# Side-chain substitutions in a minibinder against a hydrogenase maturation protease

The target was the hydrogenase maturation protease of Thiohalomonas denitrificans.

Target sequence: MSRLPRGRIIGVGSPFGADSTGWRVVEYLQEAGFPELFPRVDWQILDRPGPRLMEWFADMDLVIIIDALLGGVQGESRVLDAAALTENASLSTHGFGVAEALAMAEALDELPTHLVILAIEVGDGETVVSCNYQVVVDRLVRLLSDYGFSPQ

Starting binder sequence: MNLTKEEMKQIKKLFEELFGPEFREIDPDLSEEDFFEELAEKFGFDFPKEDADIFRRYIEKMAEKIEKKKQ

The two are predicted to dock like this:
Amino acid sequence: MSRLPRGRIIGVGSPFGADSTGWRVVEYLQEAGFPELFPRVDWQILDRPGPRLMEWFADMDLVIIIDALLGGVQGESRVLDAAALTENASLSTHGFGVAEALAMAEALDELPTHLVILAIEVGDGETVVSCNYQVVVDRLVRLLSDYGFSPQ
Amino acid sequence: MNLTKEEMKQIKKLFEELFGPEFREIDPDLSEEDFFEELAEKFGFDFPKEDADIFRRYIEKMAEKIEKKKQ
Repeated sequence: MSRLPRGRIIGVGSPFGADSTGWRVVEYLQEAGFPELFPRVDWQILDRPGPRLMEWFADMDLVIIIDALLGGVQGESRVLDAAALTENASLSTHGFGVAEALAMAEALDELPTHLVILAIEVGDGETVVSCNYQVVVDRLVRLLSDYGFSPQ
Repeated sequence: MNLTKEEMKQIKKLFEELFGPEFREIDPDLSEEDFFEELAEKFGFDFPKEDADIFRRYIEKMAEKIEKKKQ
């Protein structure tokens, strides 16, 4: 029996400053009613998950990771794959972060069928970023639709 | 977990390829436990037992993949 596809949106980061940006995006979407609009998608906030991040890929057809990215134009968003993330600085400069988890998952053939990073540019990363949530929402809805997750 | 020395050498090479040349420094003749500690230390972290257990499981999976390629 075929199983309906499942998706997962993961805001990664911490409660501090610009590193909270992925969390704020997920909170905004939860408050805006997106869990009801997308019943086959679940919504997670993870505090610097390190190796634990890979545990959240299991049994998912689509994973979208929302994370802060140092540099760029504060508040802008970019859609990245794992290779592009390696070329760009995340807020974490050491440790086992998103890029490391993705590389290890790929080497182990444990990536979900579709994995996408929605990166929010935070400039120098010193302050909480005022994100243009409507633009982020529109981009996320398009990503979900492209992978077969329609609202309603 | 029970890694062979050849598996540890191949895992070291894989980490060097994935994460950079600093993993080249790891002594391939370390005990299994010291080898894990060196891998974790290169990422600059000291984690709770749960996270260490998860990392250890990933290393075990790598060893399994290496063994399958030999067949």

All structures were computed, and every statement about binding is a prediction from a modelled interface, not a measurement.

## Variant 1: Tyr58Glu

Next to the starting design, which was the initial reference (the best design so far), the Tyr58Glu variant was predicted to bind worse. Tyr58, in binder helix 4, had rested against the target's Met54, Met104 and Leu108 and hydrogen-bonded to its Glu55. Glutamate still reached Met54 and Leu108, but lost the other contacts and brought a negative charge close to target Glu110. Repulsion in this acidic neighbourhood was the likely cost.

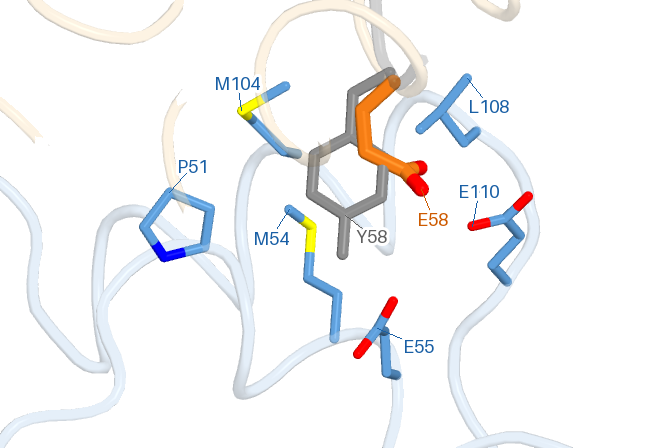
Tyr58Glu near target Met54, Glu55, Leu108 and Glu110, with the old side chain gray, the new one orange and target residues blue. These views use one predicted model apiece and draw its polar contacts as dashes; a bond that most other predictions lack is treated as absent in the text.

## Variant 2: Phe43Arg/Asp51Glu/Lys61Gly/Lys65Met

Phe43Arg/Asp51Glu/Lys61Gly/Lys65Met greatly weakened predicted binding, and no reliable complex emerged. In the reference, Phe43 of binder helix 3 lay against target Gly95, Phe96 and Glu100. In helix 4, Asp51, Lys61 and Lys65 formed salt bridges with target Arg52, Glu110 and Asp109, respectively. The variant gave up an aromatic ring and both of these lysines, so no single substitution could be blamed.

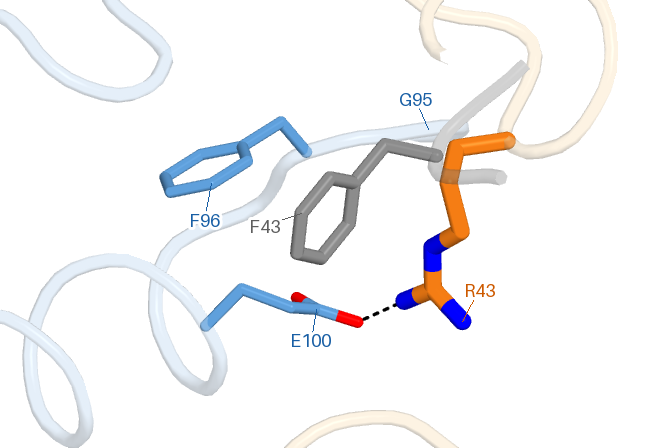
Phe43Arg with target Gly95, Phe96 and Glu100.

## Variant 3: Phe15His

With Phe15His in place, predicted binding was far weaker than for the reference. Phe15, in binder helix 1, had leaned on target Met104, whereas the histidine variant could not be placed with confidence. Histidine is smaller and more polar, which probably made it a poor partner for a hydrophobic methionine.

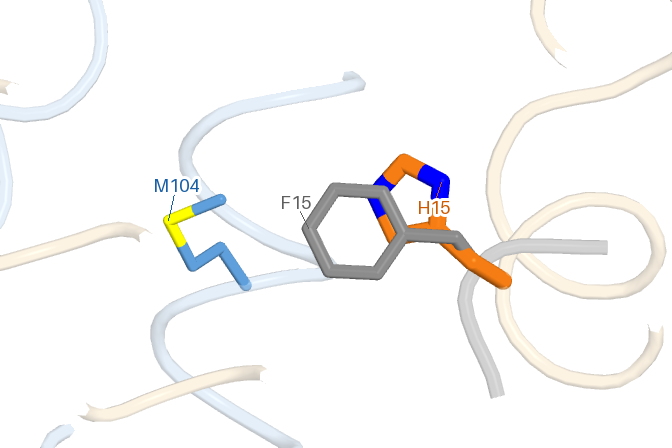
Phe15His beside target Met104.

## Variant 4: Ile54Lys

For Ile54Lys, the computed result was a large loss of binding relative to the reference. Ile54, in binder helix 4, had touched target Pro51, Arg52 and Glu55. Lysine kept these neighbours and added a salt bridge to Glu55. Elsewhere, binder Lys65 gained a hydrogen bond to the backbone of target Leu108, while Phe43 lost contact with target Gly95 and Lys61 stopped nestling against target Glu110.

These changes did not readily explain so large a loss. A branched hydrophobic side chain may simply have fitted better here than a flexible, charged one.

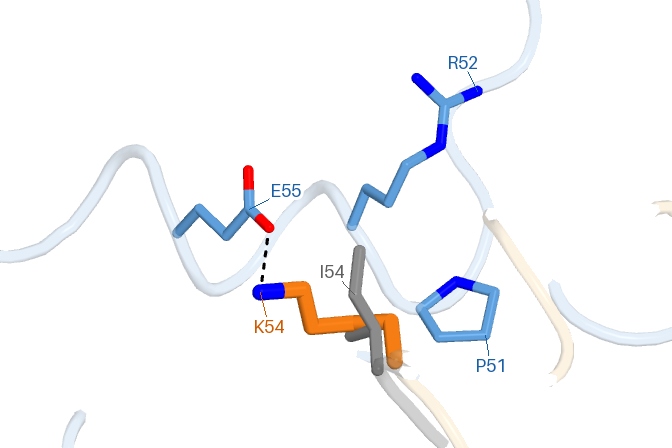
Ile54Lys with target Pro51, Arg52 and Glu55.

## Variant 5: Leu18Arg

As far as predicted binding went, Leu18Arg was strongly detrimental. Leu18, in binder helix 1, had only grazed target Ala103 and Ala107, and arginine likewise just brushed Thr86, Ala103 and Glu106. The whole binder shifted, however. Its Phe15 and Phe19 left target Met104, and its Phe43 moved from Gly95 onto Met104. Binder Arg57 gained contact with target Leu108 and a salt bridge to Glu110, apparently too little to compensate. A long, charged residue at the rim seemed able to dislodge the hydrophobic centre.

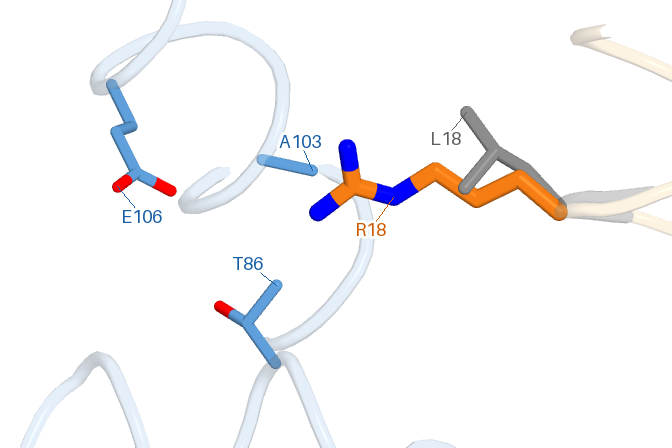
Leu18Arg near target Thr86, Ala103 and Glu106, with the old binder laid onto the new pose.

## Variant 6: Phe15Leu/Phe19His/Gly44Ala/Asp51Trp

Compared with the reference, Phe15Leu/Phe19His/Gly44Ala/Asp51Trp was predicted to bind far worse, with no trustworthy binding arrangement. Both helix 1 phenylalanines had touched target Met104, and Phe19 had also reached Glu100 and Ala103. The binder's loop residue Gly44 had skimmed target His94, and tryptophan could not reproduce the salt bridge from Asp51 to target Arg52. Lost hydrophobic cover and lost charge pairing were both plausible causes.

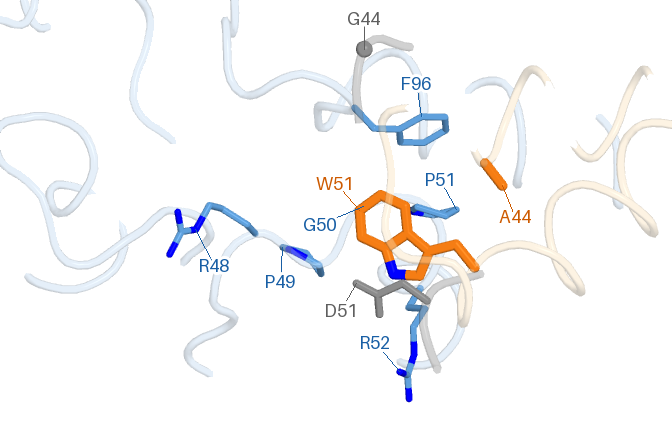
Asp51Trp and Gly44Ala near target Pro51, Arg52 and Phe96.

## Variant 7: Phe19Leu/Phe47Met/Asp51Gln/Lys61Tyr

The expected effect of Phe19Leu/Phe47Met/Asp51Gln/Lys61Tyr was to weaken binding sharply, and the modelled complex was uncertain. The binder lost the Phe19 ring over target Ala103 and Met104, and the ring of loop residue Phe47 against target Pro51. It also lost the charges that had paired with target Arg52 and Glu110. The individual costs could not be separated here.

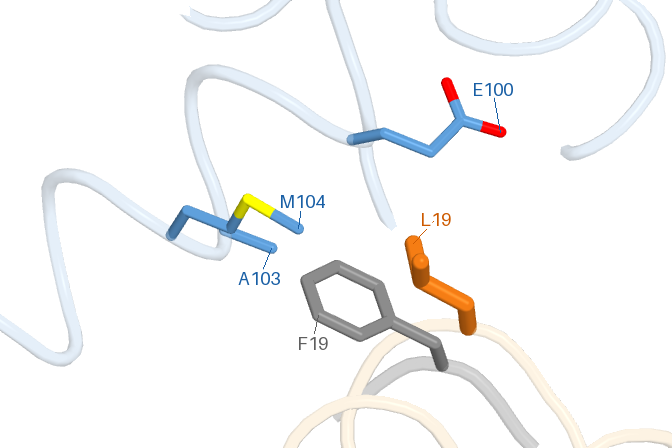
Phe19Leu with target Glu100, Ala103 and Met104.

## Variant 8: Leu14Ile/Phe43His/Tyr58Asp/Lys65Leu

With Leu14Ile/Phe43His/Tyr58Asp/Lys65Leu, modelled binding was weaker than for the reference. The binder adopted a different pose. Leu14 in helix 1 had lightly touched target Ala107, but neither Ile14 nor His43 held a consistent contact. Binder Asp58 now met target Pro51 and Phe96, and Leu65 met Pro51, Glu55 and Met104, far from Lys65's former partner Asp109. Because the interface had rearranged, these contacts said little about any one substitution.

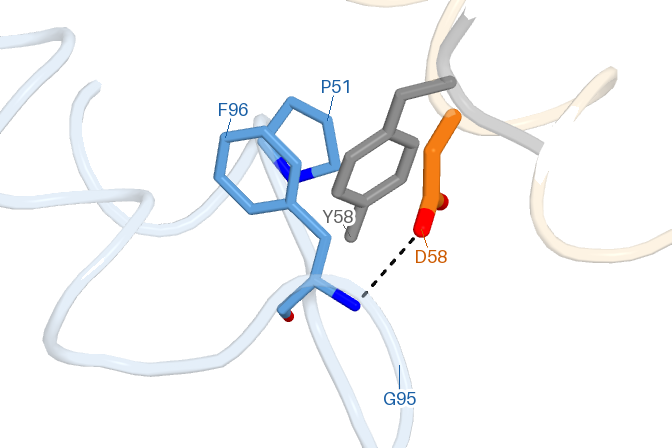
Tyr58Asp near target Pro51, Gly95 and Phe96, with the old binder laid onto the new pose.

## Variant 9: Phe43His

For Phe43His alone, the prediction was a large loss of binding, with no dependable placement on the target. Phenylalanine had offered a broad nonpolar face to target Gly95, Phe96 and Glu100. As at binder position 15, a smaller, polar ring appeared inadequate, even though it was still aromatic.

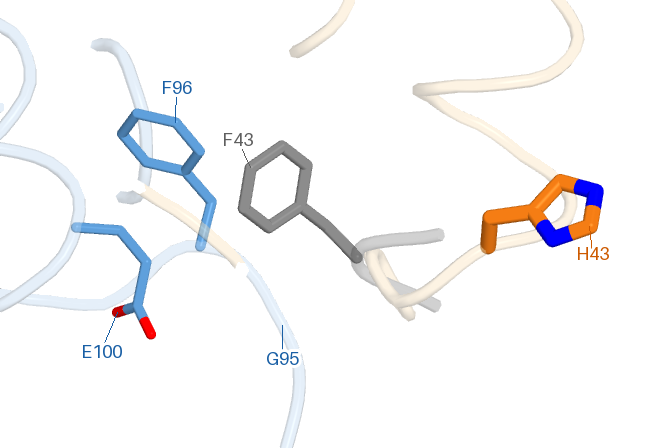
Phe43His near target Gly95, Phe96 and Glu100, with the variant laid onto the earlier design's pose.

## Variant 10: Phe15Leu/Phe43Ile/Phe55Tyr/Arg57Glu

For predicted binding, Phe15Leu/Phe43Ile/Phe55Tyr/Arg57Glu was highly detrimental, and no convincing complex was found. Aliphatic side chains replaced the binder's rings at positions 15 and 43. In helix 4, Phe55, which had touched target Phe96, acquired a hydroxyl group, and Arg57, which had formed a salt bridge with target Glu55, reversed its charge. Any of these could have contributed. The starting design remained the reference.

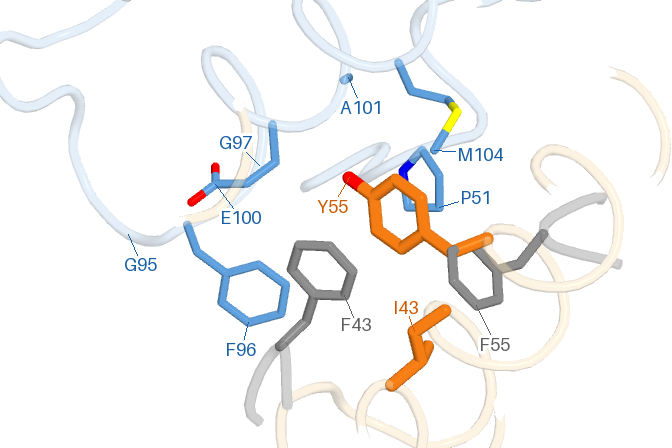
Phe55Tyr and Phe43Ile near target Pro51, Gly95, Phe96, Glu100 and Met104.

## Variant 11: Tyr58Lys

Next to the reference, the Tyr58Lys variant was predicted to bind better. Lysine kept tyrosine's contacts with target Met54 and Leu108, gave up Met104, and formed salt bridges with both Glu55 and Glu110. Binder Asp51 also gained a hydrogen bond to the backbone of target Arg52, while Lys61 lost its close fit against target Glu110.

Glutamate at position 58 had kept the same hydrophobic partners yet fared worse than tyrosine, which pointed to charge as the deciding factor. Tyr58Lys was carried forward in the new reference.

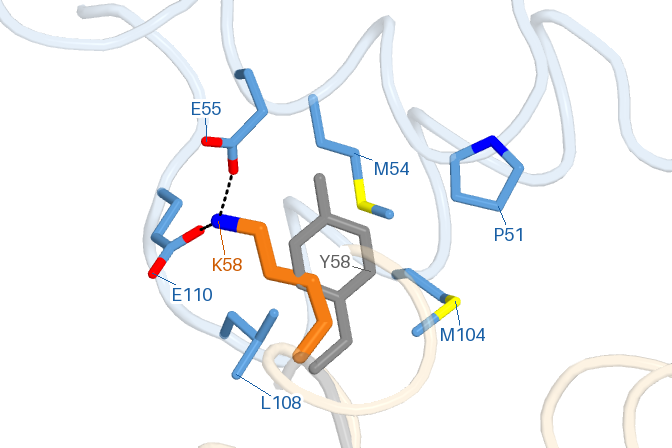
Tyr58Lys with target Met54, Glu55, Leu108 and Glu110.

## Variant 12: Lys58Met

Lys58Met weakened predicted binding relative to the new reference. Methionine spread over target Pro51, Met54, Phe96, Met104 and Leu108, but could form neither salt bridge. In the binder's loop, Phe45 took over from Phe47 against target Pro51 and Phe96. Binder Lys61 settled against target Glu110 again, and Asp51 lost its hydrogen bond to the Arg52 backbone. Wider hydrophobic contact apparently did not repay the missing positive charge, and Lys58 stayed.

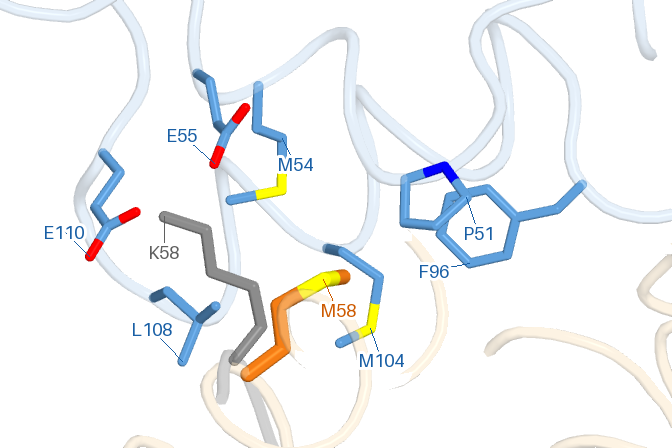
Lys58Met with target Pro51, Met54, Glu55, Phe96, Met104, Leu108 and Glu110.

## Variant 13: Asp51Glu

With Asp51Glu in place, expected binding was about the same as for the reference. Like aspartate, glutamate lay against target Gly50, Pro51 and Arg52, bonding to both the backbone and the charged side chain of Arg52. It added a hydrogen bond to the Gly50 backbone, and binder Phe45 gained contact with target Phe96, without a net benefit. Either acid seemed to serve, so this substitution was unlikely to have driven the loss in variant 2. Asp51 was retained.

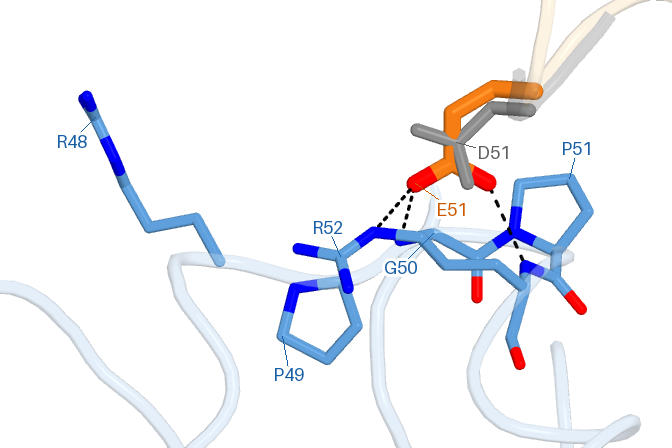
Asp51Glu with target Gly50, Pro51 and Arg52.

## Variant 14: Phe55Trp

The computed outcome for Phe55Trp was a large loss of binding relative to the reference. Tryptophan touched the same target residues as phenylalanine had in this reference: Pro51, Phe96 and Met104. Around it, binder Phe47 lost target Phe96, Asp51 lost both Pro51 and the hydrogen bond to the Arg52 backbone, and Phe45 moved onto Pro51. The larger ring probably crowded its neighbours out of position.

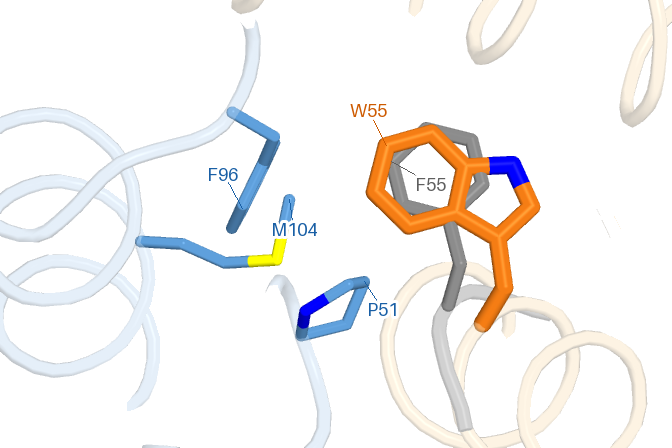
Phe55Trp with target Pro51, Phe96 and Met104.

## Variant 15: Phe19Leu

On its own, Phe19Leu was severely detrimental to predicted binding, leaving the binder's position unresolved. Leucine is hydrophobic, but presumably lacked the reach and flat surface with which Phe19 had covered target Glu100, Ala103 and Met104. This substitution might therefore have sufficed to cause the loss in variant 7, although the reference had since changed.

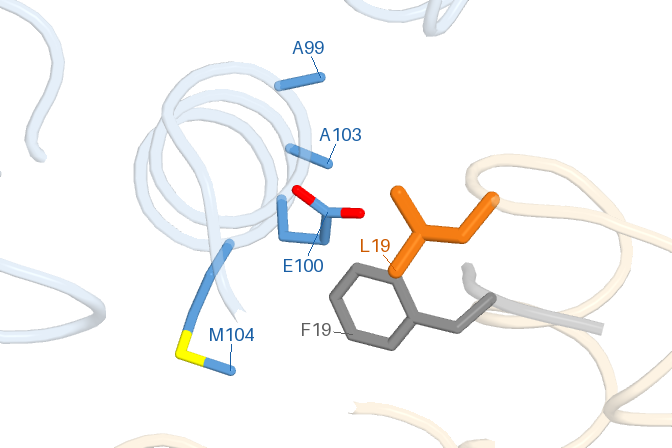
Phe19Leu with target Ala99, Glu100, Ala103 and Met104.

## Variant 16: Gln10Asp/Glu32Gln/Glu33Asp/Ala40Glu

Compared with the reference, Gln10Asp/Glu32Gln/Glu33Asp/Ala40Glu was predicted to bind better. Position 10 lay in binder helix 1 and the others in helix 3, and none touched the target consistently before or after. The contacts therefore did not explain the gain, and no single substitution could be credited. All four were carried forward with Lys58.

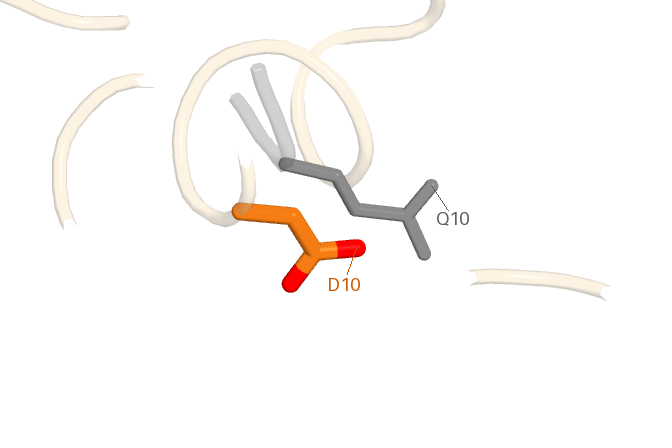
Gln10Asp, with no target residue close enough to be drawn.

## Variant 17: Phe55Glu

Phe55Glu drastically weakened predicted binding, and no credible complex remained. It put a carboxylate where the binder's ring had met the nonpolar target residues Pro51, Phe96 and Met104. Burying an unpaired charge is costly, and together with the tryptophan result this suggested a site selective for both hydrophobicity and size. The reference kept Phe55.

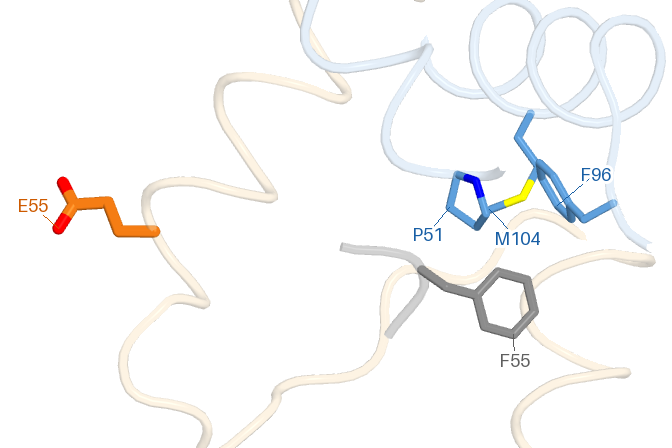
Phe55Glu near target Pro51, Phe96 and Met104, with the variant laid onto the earlier design's pose.

## The best design

The best design was variant 16, which differed from the start by Gln10Asp/Glu32Gln/Glu33Asp/Ala40Glu/Tyr58Lys. It had a confidently modelled interface and was predicted to bind far better than the starting binder.

Final binder sequence: MNLTKEEMKDIKKLFEELFGPEFREIDPDLSQDDFFEELEEKFGFDFPKEDADIFRRKIEKMAEKIEKKKQ

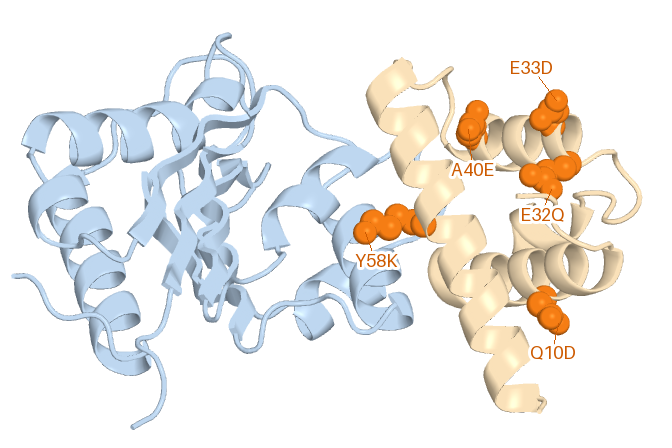
The final complex, with the target pale blue, the binder pale orange and the side chains that differ from the start as orange spheres.

## What the target wanted from a binder

The predictions favored phenylalanine at binder positions 15, 19, 43 and 55, covering the target surface around Pro51, Gly95, Phe96, Ala103 and Met104. Every single substitution tried at these positions brought a large predicted loss. They also favored isoleucine over lysine at position 54 and leucine over arginine at position 18. Binder Phe45, Phe47 and Met62 added nonpolar contacts in the final model, but were never varied alone.

Around this centre, the predictions favored complementary charge. Lysine was the best residue tried at binder position 58, where it reached target Glu55 and Glu110 while still touching Met54 and Leu108. Either aspartate or glutamate at binder position 51 suited target Arg52. Binder Lys61 and Lys65 paired with target Glu110 and Asp109, though their separate contributions were not tested.

The predictions argued against an acid at binder position 58, against smaller or more polar replacements for the central phenylalanines, and against extra bulk at position 55. They also argued against adding a salt bridge at the expense of the hydrophobic fit, as appeared to happen with Ile54Lys and Leu18Arg.